# Antibody Fv against an ArsC family transcriptional regulator

Target, an ArsC family transcriptional regulator from Robiginitomaculaceae (possibly one domain; residues unprefixed): MQFYGLKTCDTCRKAQKELRGAGREFAVIDVRADGVSTEKLQIWAGKTGWNTLLNTRSTSWRNLDATDKDQMDEARAIKLMTKNPTLIKRPVIELGAVLLVGWNPQTKQALGL

Starting Fv (heavy chain H:, light chain L:, each numbered sequentially): VH: EVQLVESGGGLVQPGGSLRLSCAASGFTISDYYMSWVRQAPGKGLEWVSVIDTEGYTEYADSVKGRFTISRHNSKNTLYLQMNSLRAEDTAVYYCARDEGYLDVWGQGTTVTVSS VL: DIVMTQSPSFLSASVGDRVTITCRASQGVFNHLAWYQQKPGKAPKLLIYAASILQSGVPSRFSGSGSGTEFTLTISSLQPEDFATYYCQQSWGSLRLTFGQGTKLEIK

The two are predicted to dock like this:
């Protein structure tokens, strides 16, 4: 199980605590320090849709120039998330072939939490 | 069981203040965005305010500067402090868990602003 | 703010009918649209999120479609318990949410 998050993200820290408390083992990848490649984001977008990955309710989105937010599509979203990993909804969890996005009831249910 | 329970509604005079509470059970409110939504008698739903997981807040223009959303993590409770109340603030106030869509709602608490 | 406009405002139909309610956004919201049902004296209930995904426990006769600026909620075979007011709501691009004005569905 691969856990993609951010060291400064409270939700990511709480998610890791809950997973470890349930006896789950996983690798932790920091999306800013380690980066997420364009190719990885393309694979993720193919599984869940770019709308699921891109967090337009985040501070990072609020701080973007208006011209960067215009005419949004998959290619532009992947480009933005590559350059600004904090736009990626957190956490992203790879569980085999399954991709879980966000720390929400659906994700917790899929993990047996 | 996931549940939200509002309280603190009542009758108040114009210019008065009330604090609404929303007690959450079955989940940790600080893991989620939380919103207040109100509904005036016979009217539609109006979003009022939200607090995100980092503590950033936003308000509808109609309440900005008068209302303050907050949370108390150890009590697992959301609050709405309402000051300088007006007749148009008369409504049922709901708290809701916010994922961009509102998947859990409380039963609502009624605020009546009248002389 | 993104303005959400529903049509019709009122709808009367018979049990077994196919019912469609439309929601239009003043600008594109992609799939960031939800539908709610509210019965008299009750809190709203989430039916559909992400324009088309059915919330757990919602009957399969409910469906949503659309993207961008135009969305529909469909009830394929109306039941007596579907008497309610229906709301759409968007969440694109900010912390702010906006609701449509509602559609009151009456059963003949």
């Amino acid at each position: 199980m691969q856990f993609y998050g951010l060291k400064t993200c409270d939700t990511c820290r709480k998610a890791q605590k809950e997973l470890r408390g349930a006896g789950r083992e996983f690798a932790v990848i920091d999306v800013r320090a380690d980066g997420v490649s364009t190719e990885k984001l393309q694979i993720w977008a193919g599984k869940t849709g770019w709308n699921t990955l891109l967090n337009t309710r985040s501070t990072s989105w609020r701080n973007l120039d208006a011209t960067d937010k215009d005419q949004m599509d998959e290619a532009r979203a992947i480009k933005l998330m590559t350059k600004n990993p904090t736009l990626i909804k957190r956490p992203v969890i790879e569980l085999g072939a399954v991709l879980l996005v966000g720390w929400n009831p659906q994700t917790k249910q899929a993990l047996g939490l | 069981e996931v549940q939200l329970v509002e309280s603190g509604g009542g009758l108040v005079q114009p210019g008065g203040s009330l604090r609404l509470s929303c007690a959450a059970s079955g989940f940790t409110i600080s893991d989620y965005y939380m919103s207040w939504v109100r509904q005036a008698p016979g009217k539609g739903l109006e979003w009022v305010s939200v607090i995100d997981t980092e503590g950033y807040t936003e308000y509808a223009d109609s309440v900005k500067g008068r209302f303050t959303i907050s949370r108390h993590n150890s009590k697992n409770t959301l609050y709405l402090q309402m000051n300088s109340l007006r007749a148009e603030d008369t409504a049922v106030y709901y708290c809701a868990r916010d994922e961009g869509y509102l998947d859990v709602w409380g039963q609502g608490t009624t605020v009546t602003v009248s002389s | 703010d993104i303005v959400m406009t529903q049509s019709p405002s009122f709808l009367s139909a018979s049990v077994g009918d196919r019912v469609t309610i439309t929601c239009r956004a003043s600008q594109g919201v992609f799939n960031h649209l939800a539908w709610y049902q509210q019965k008299p004296g009750k809190a709203p209930k989430l039916l559909i999120y992400a324009a088309s995904i059915l919330q757990s426990g919602v009957p399969s006769r409910f469906s949503g479609s659309g993207s961008g600026t135009e969305f529909t909620l469909t009830i394929s075979s109306l039941q007596p318990e579907d008497f309610a007011t229906y709301y759409c709501q968007q969440s694109w691009g900010s912390l702010r949410l906006t609701f449509g004005q509602g559609t009151k569905l009456e059963i003949k």

All structures and binding changes here are computed predictions, not measurements.

Mutant 1. L:F30Y replaces a CDR-L1 phenylalanine resting against target W50 and M72. Per the model, binding moves upward relative to the template (the best design so far, here the starting Fv). Tyrosine keeps both contacts and adds a hydrogen bond to the M72 backbone, which probably anchors the ring. This mutant becomes the template.

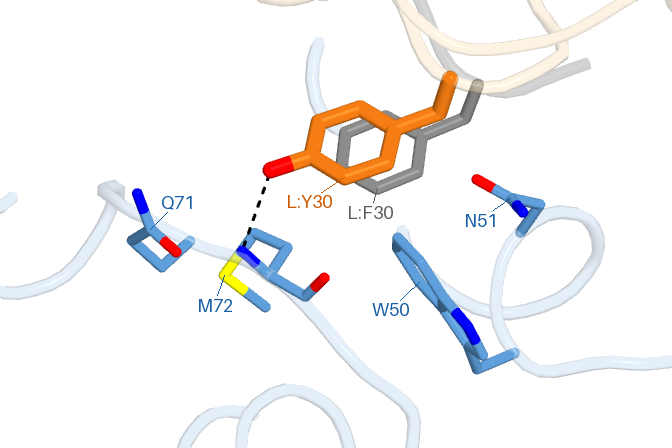
L:F30Y near W50, N51, Q71 and M72, with the old side chain gray, the new one orange and target residues blue. In every panel, a dashed line is a polar contact in that particular model; a bond that most other predictions lack is treated as absent in the text.

Mutant 2. H:R97W replaces a CDR-H3 arginine that only grazes P105. It weakens predicted binding. Tryptophan settles against P105, but H:Y32 loses its contact there and H:D31 its salt bridge to K108. The bulky ring may displace its neighbors rather than add to them.

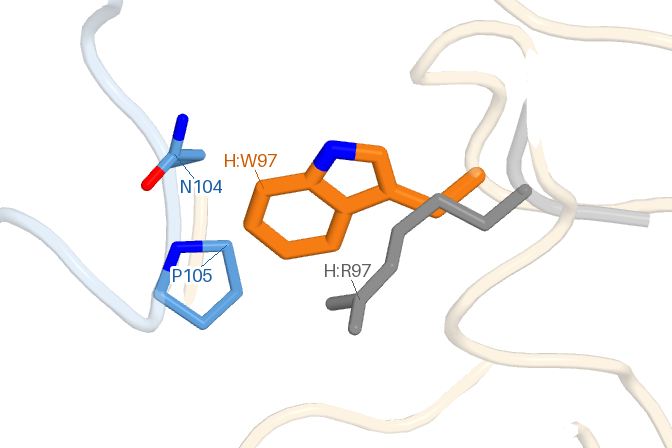
H:R97W near N104 and P105.

Mutant 3. L:L97G removes a CDR-L3 side chain in marginal contact with R57. Predicted affinity stands below the template's. Glycine makes no lasting contact, and the hydrogen bond from the L:L95 backbone to R57 is among the losses, suggesting that the leucine supports the loop's shape.

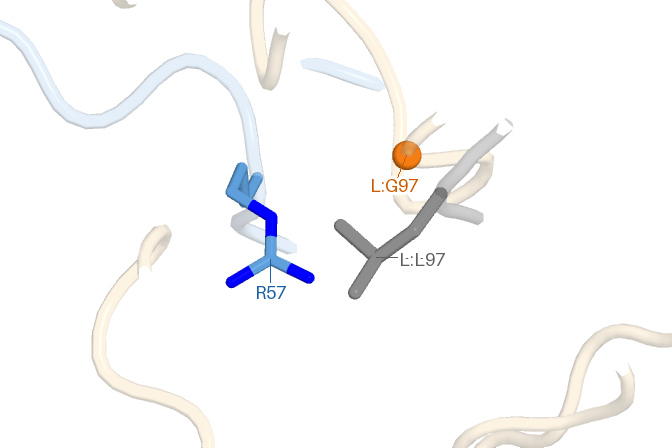
L:L97G near R57.

Mutant 4. L:S91Y replaces a CDR-L3 serine that brushes T56 and R57. With it introduced, computed affinity falls. Tyrosine only skims R57, while hydrogen bonds shift elsewhere and H:S30 and H:D31 lose their links to K14 and K108, respectively. Accommodating the ring may nudge the whole Fv.

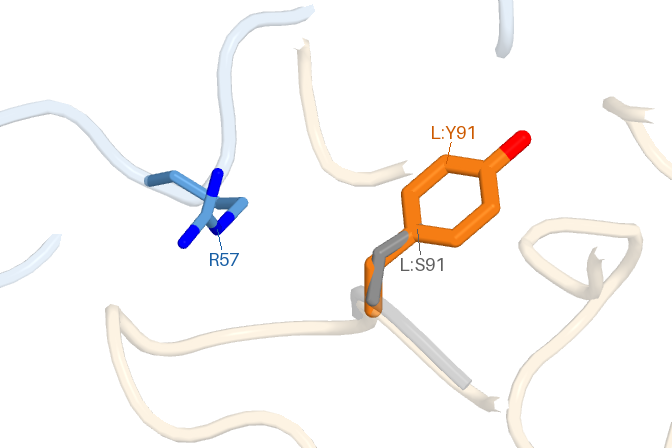
L:S91Y near R57.

Mutant 5. L:S91K puts lysine in place of the same serine beside T56 and R57. Modelled binding moves sharply downward, and no reliable binding mode emerges. A long, positive side chain next to R57 plausibly adds repulsion to crowding.

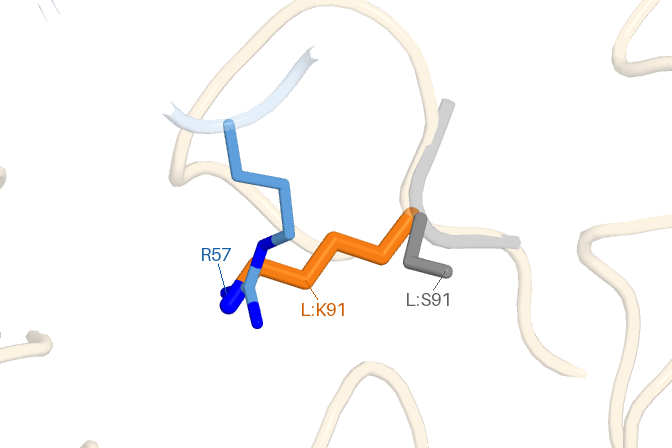
L:S91K near R57, laid onto the template's pose.

Mutant 6. H:E99S shortens a CDR-H3 glutamate lying loosely against R57, N104 and P105. It greatly weakens predicted binding. Serine retains only a faint contact with R57, and the salt bridge between H:D31 and K108 disappears. Lost reach toward N104 and P105 may matter, though the contacts hardly explain so large a drop.

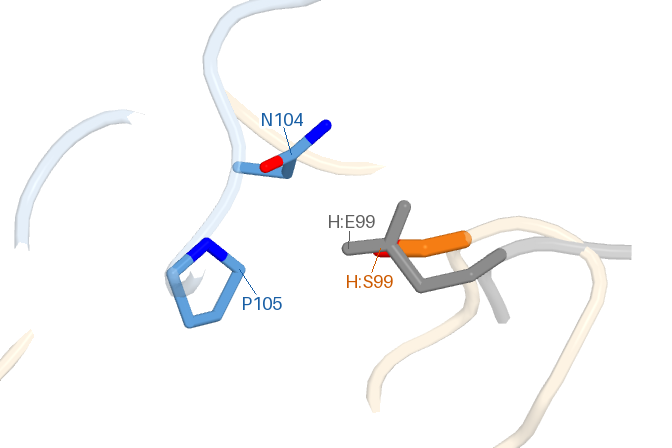
H:E99S near N104 and P105.

Mutant 7. L:Y30W replaces the tyrosine that contacts W50 and M72 and hydrogen-bonds to the M72 backbone. Expected affinity stands below the template's. Tryptophan lies against W50 and N51 and gives up M72 altogether, so a larger ring apparently cannot make up for that anchor.

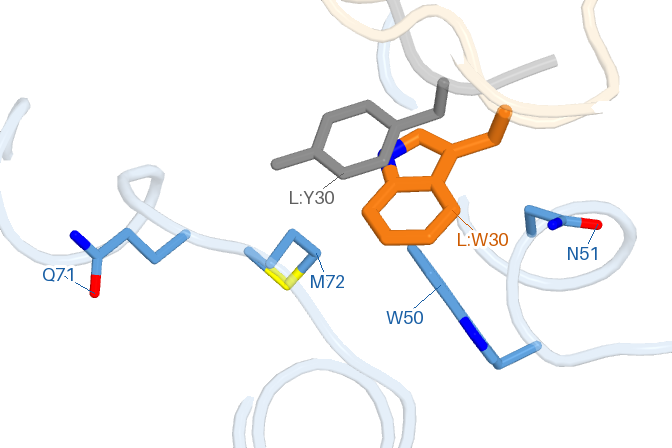
L:Y30W near W50, N51, Q71 and M72.

Mutant 8. L:L95R replaces a CDR-L3 leucine that leans on R57 and hydrogen-bonds to it through its own backbone. Predicted affinity falls steeply, and the model cannot place the Fv with confidence. Leucine can cover the nonpolar stem of R57, whereas another arginine probably repels it.

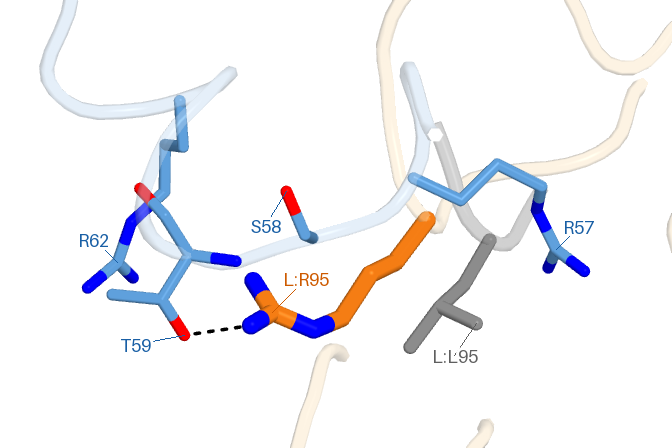
L:L95R near R57, S58, T59 and R62.

Mutant 9. H:D31I + H:E99Y + L:H32D changes three loops. In CDR-H1, H:D31 forms salt bridges with K14 and K108 but sits near the like-charged E18. H:E99 grazes R57, N104 and P105, and L:H32 in CDR-L1 touches and hydrogen-bonds to N51. Per the model, binding moves strongly upward. H:I31 fits against D10, T11 and K14, with a backbone hydrogen bond to T11. H:Y99 covers N104 and P105, and L:D32 keeps a hydrogen bond to N51. New hydrogen bonds also join the L:N31 backbone to N51 and L:Y49 to Q106. Broader packing and relief of the repulsion from E18 may contribute, but this mutant cannot apportion the credit. All three replacements enter the template.

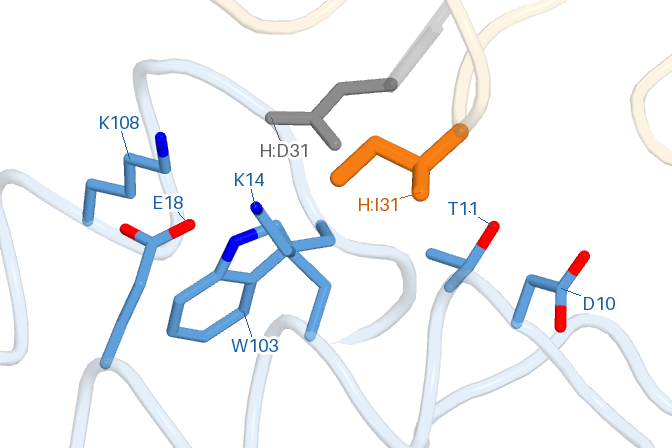
H:D31I near D10, T11, K14, E18, W103 and K108.

Mutant 10. L:D32K reverses the charge of the aspartate hydrogen-bonded to N51. It severely weakens predicted binding and leaves no dependable docked structure. Histidine and aspartate both pair with N51, but lysine may be too long for that, and it brings positive charge near target K89.

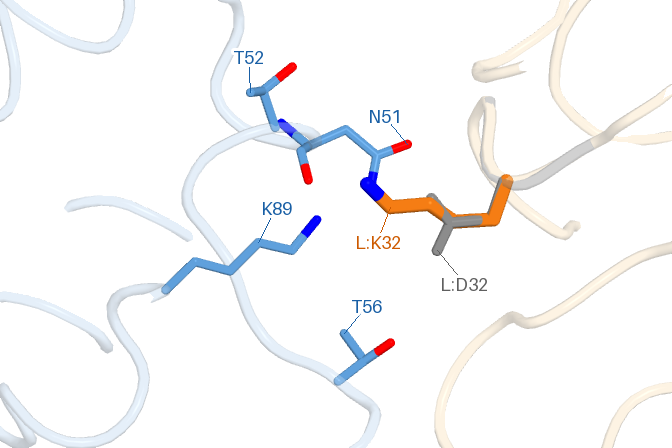
L:D32K near N51, T52, T56 and K89, laid onto the template's pose.

Mutant 11. H:Y32V replaces a CDR-H1 tyrosine that now hydrogen-bonds to the W103 backbone. Computed affinity stands above the template's. Valine has no persistent target contact, so the contacts do not explain the gain; a smaller residue might let its neighbors settle better. The template takes on H:Y32V.

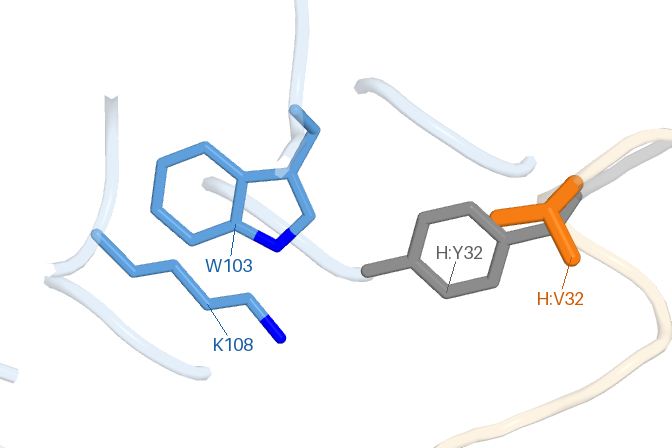
H:Y32V near W103 and K108.

Mutant 12. L:G93T adds a side chain to a CDR-L3 glycine whose backbone hydrogen-bonds to T56 and W61. Predicted affinity falls sharply. Threonine keeps those bonds and adds another to W61, but L:N31 and L:D32 both lose their bonds to N51. The added bulk probably shifts the light chain enough to detach part of CDR-L1.

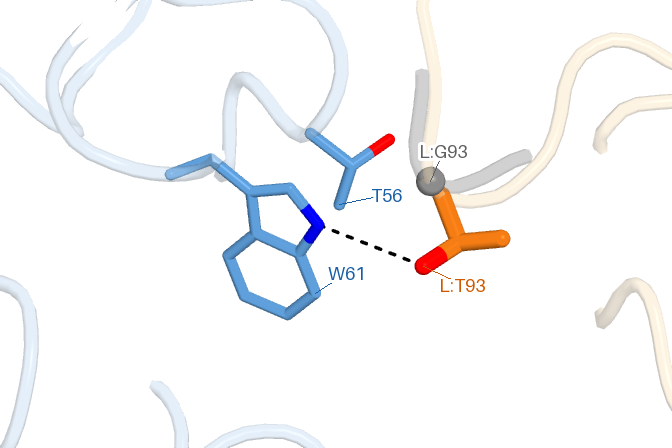
L:G93T near T56 and W61.

Mutant 13. H:I31D restores the starting aspartate where isoleucine contacts D10, T11 and K14. Modelled binding moves downward. Aspartate keeps the backbone bond to T11 and forms a salt bridge with K14, but loses the packing against D10 and T11. This reversal isolates one replacement from mutant 9 and suggests that nonpolar coverage is worth more here than an ion pair.

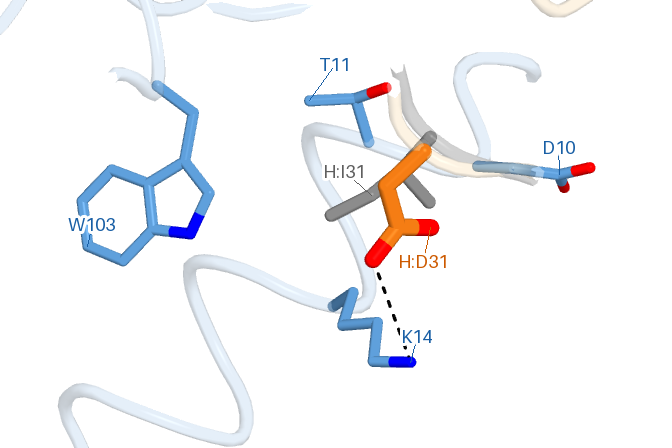
H:I31D near D10, T11, K14 and W103.

Mutant 14. H:Y56F + L:Y30Q + L:Y49G replaces three tyrosines. H:Y56 in CDR-H2 lightly touches T59 and R62, L:Y30 holds W50 and M72, and the framework residue L:Y49 hydrogen-bonds to Q106. The combination weakens predicted binding. H:F56 rests on T59, L:Q30 leaves M72 for W50 and N51, L:G49 makes no stable contact, and L:D32 loses its bond to N51. The light-chain losses are a plausible cause, though no single replacement can be blamed.

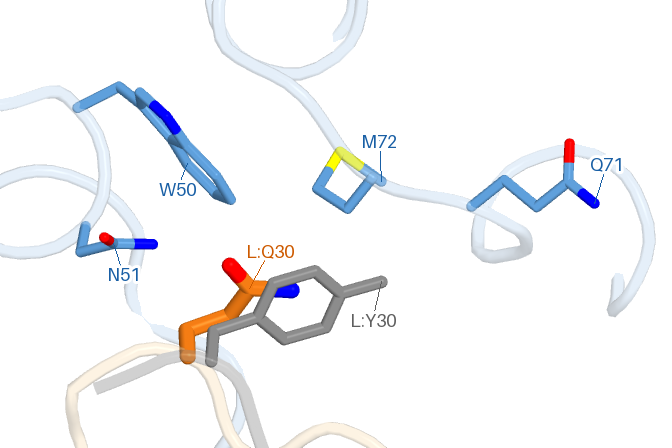
L:Y30Q near W50, N51, Q71 and M72.

Mutant 15. H:Y56D + L:N31V + L:S91I replaces the tyrosine skimming T59 and R62, the asparagine whose backbone bonds to N51, and the serine beside T56 and R57. Expected affinity stands below the template's. H:D56 gains a hydrogen bond to T59 and a salt bridge with R62, while L:V31 and L:I31's counterpart in CDR-L3, L:I91, lie against N51 and R57. However, the backbone bonds from L:31 to N51 and from L:S94 to R57 are gone. These may outweigh the gains, but the three effects cannot be separated.

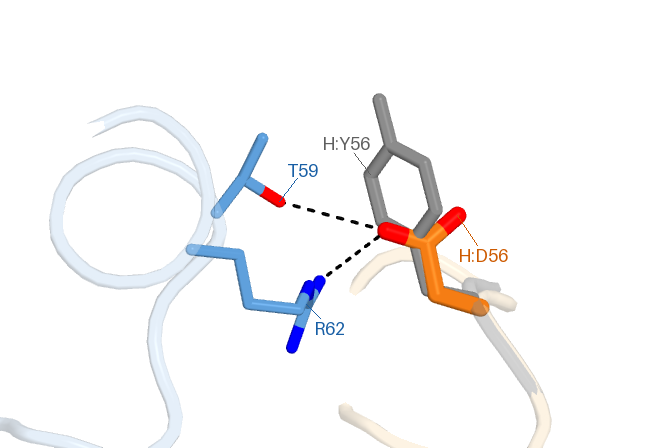
H:Y56D near T59 and R62.

Mutant 16. L:S91R puts arginine at the serine bordering T56 and R57. Computed affinity falls steeply, with no trustworthy placement of the Fv. Together with the tyrosine and lysine results, this suggests that the site tolerates bulk poorly and positively charged bulk least of all.

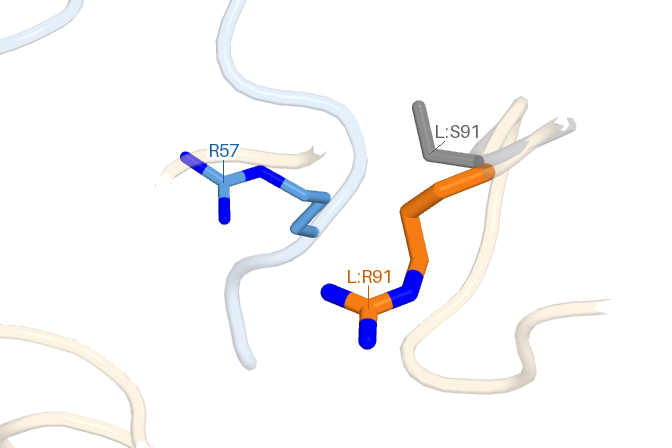
L:S91R near R57.

Mutant 17. L:N31T replaces the CDR-L1 asparagine whose backbone hydrogen-bonds to N51. Per the model, binding moves neither up nor down appreciably. Threonine preserves that bond and adds a side-chain bond to N51, which may do little more than replace a bond to water. The template keeps L:N31.

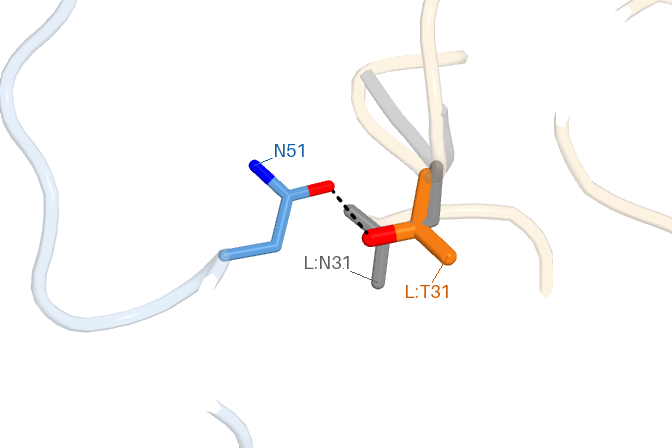
L:N31T near N51.

Mutant 18. H:Y56V shrinks the tyrosine in light contact with T59 and R62. It leaves predicted binding essentially unchanged. Valine touches the same residues just as lightly, so the ring appears to contribute little. The template keeps H:Y56.

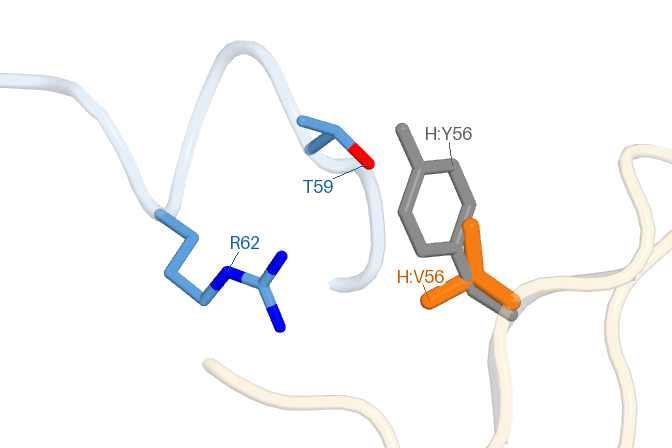
H:Y56V near T59 and R62.

The best design is mutant 11, which carries H:D31I + H:Y32V + H:E99Y + L:F30Y + L:H32D. Its interface is modelled with confidence, and it is predicted to bind far better than the starting Fv.

Final sequence: VH: EVQLVESGGGLVQPGGSLRLSCAASGFTISIVYMSWVRQAPGKGLEWVSVIDTEGYTEYADSVKGRFTISRHNSKNTLYLQMNSLRAEDTAVYYCARDYGYLDVWGQGTTVTVSS VL: DIVMTQSPSFLSASVGDRVTITCRASQGVYNDLAWYQQKPGKAPKLLIYAASILQSGVPSRFSGSGSGTEFTLTISSLQPEDFATYYCQQSWGSLRLTFGQGTKLEIK

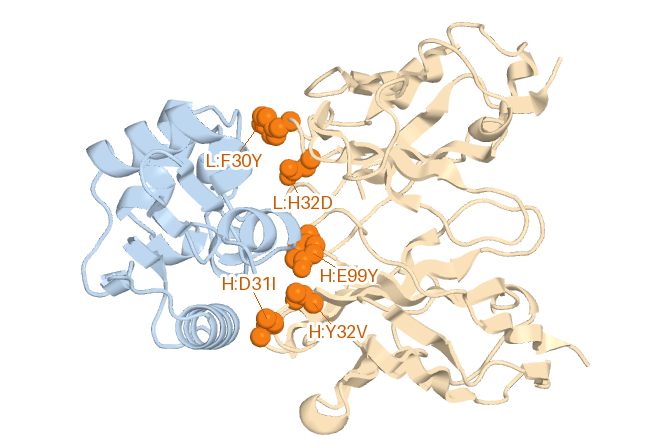
The final complex, with the target pale blue, the binder pale orange and side chains that differ from the start as orange spheres.

The predictions favor a binder built around target T56 and R57. CDR-L3 holds them through backbone hydrogen bonds from L:G93, L:S94 and L:L95, while H:D98 forms a salt bridge with R57 and H:Y33 lies against it. L:W92 spans W50, T56, W61 and M72. This core appears to need a small residue at L:91, glycine at L:93 and nonpolar side chains such as leucine at L:95 and L:97.

Around the core, the model prefers tyrosine at L:30 for W50 and the M72 backbone, a compact hydrogen-bonding residue at L:32 for N51, and isoleucine at H:31 for D10, T11 and K14. Valine is favored over tyrosine at H:32. H:Y99 against N104 and P105 and L:Y49 bonded to Q106 complete the interface, though neither is tested alone. H:56 and L:31 allow some variation.

The predictions argue most strongly against positive side chains at L:32, L:91 and L:95, threonine at L:93 and shortening H:99 to serine. They also disfavor tryptophan at H:97 or L:30 and, more generally, new contacts that come at the cost of the existing bonds to N51, R57 or M72.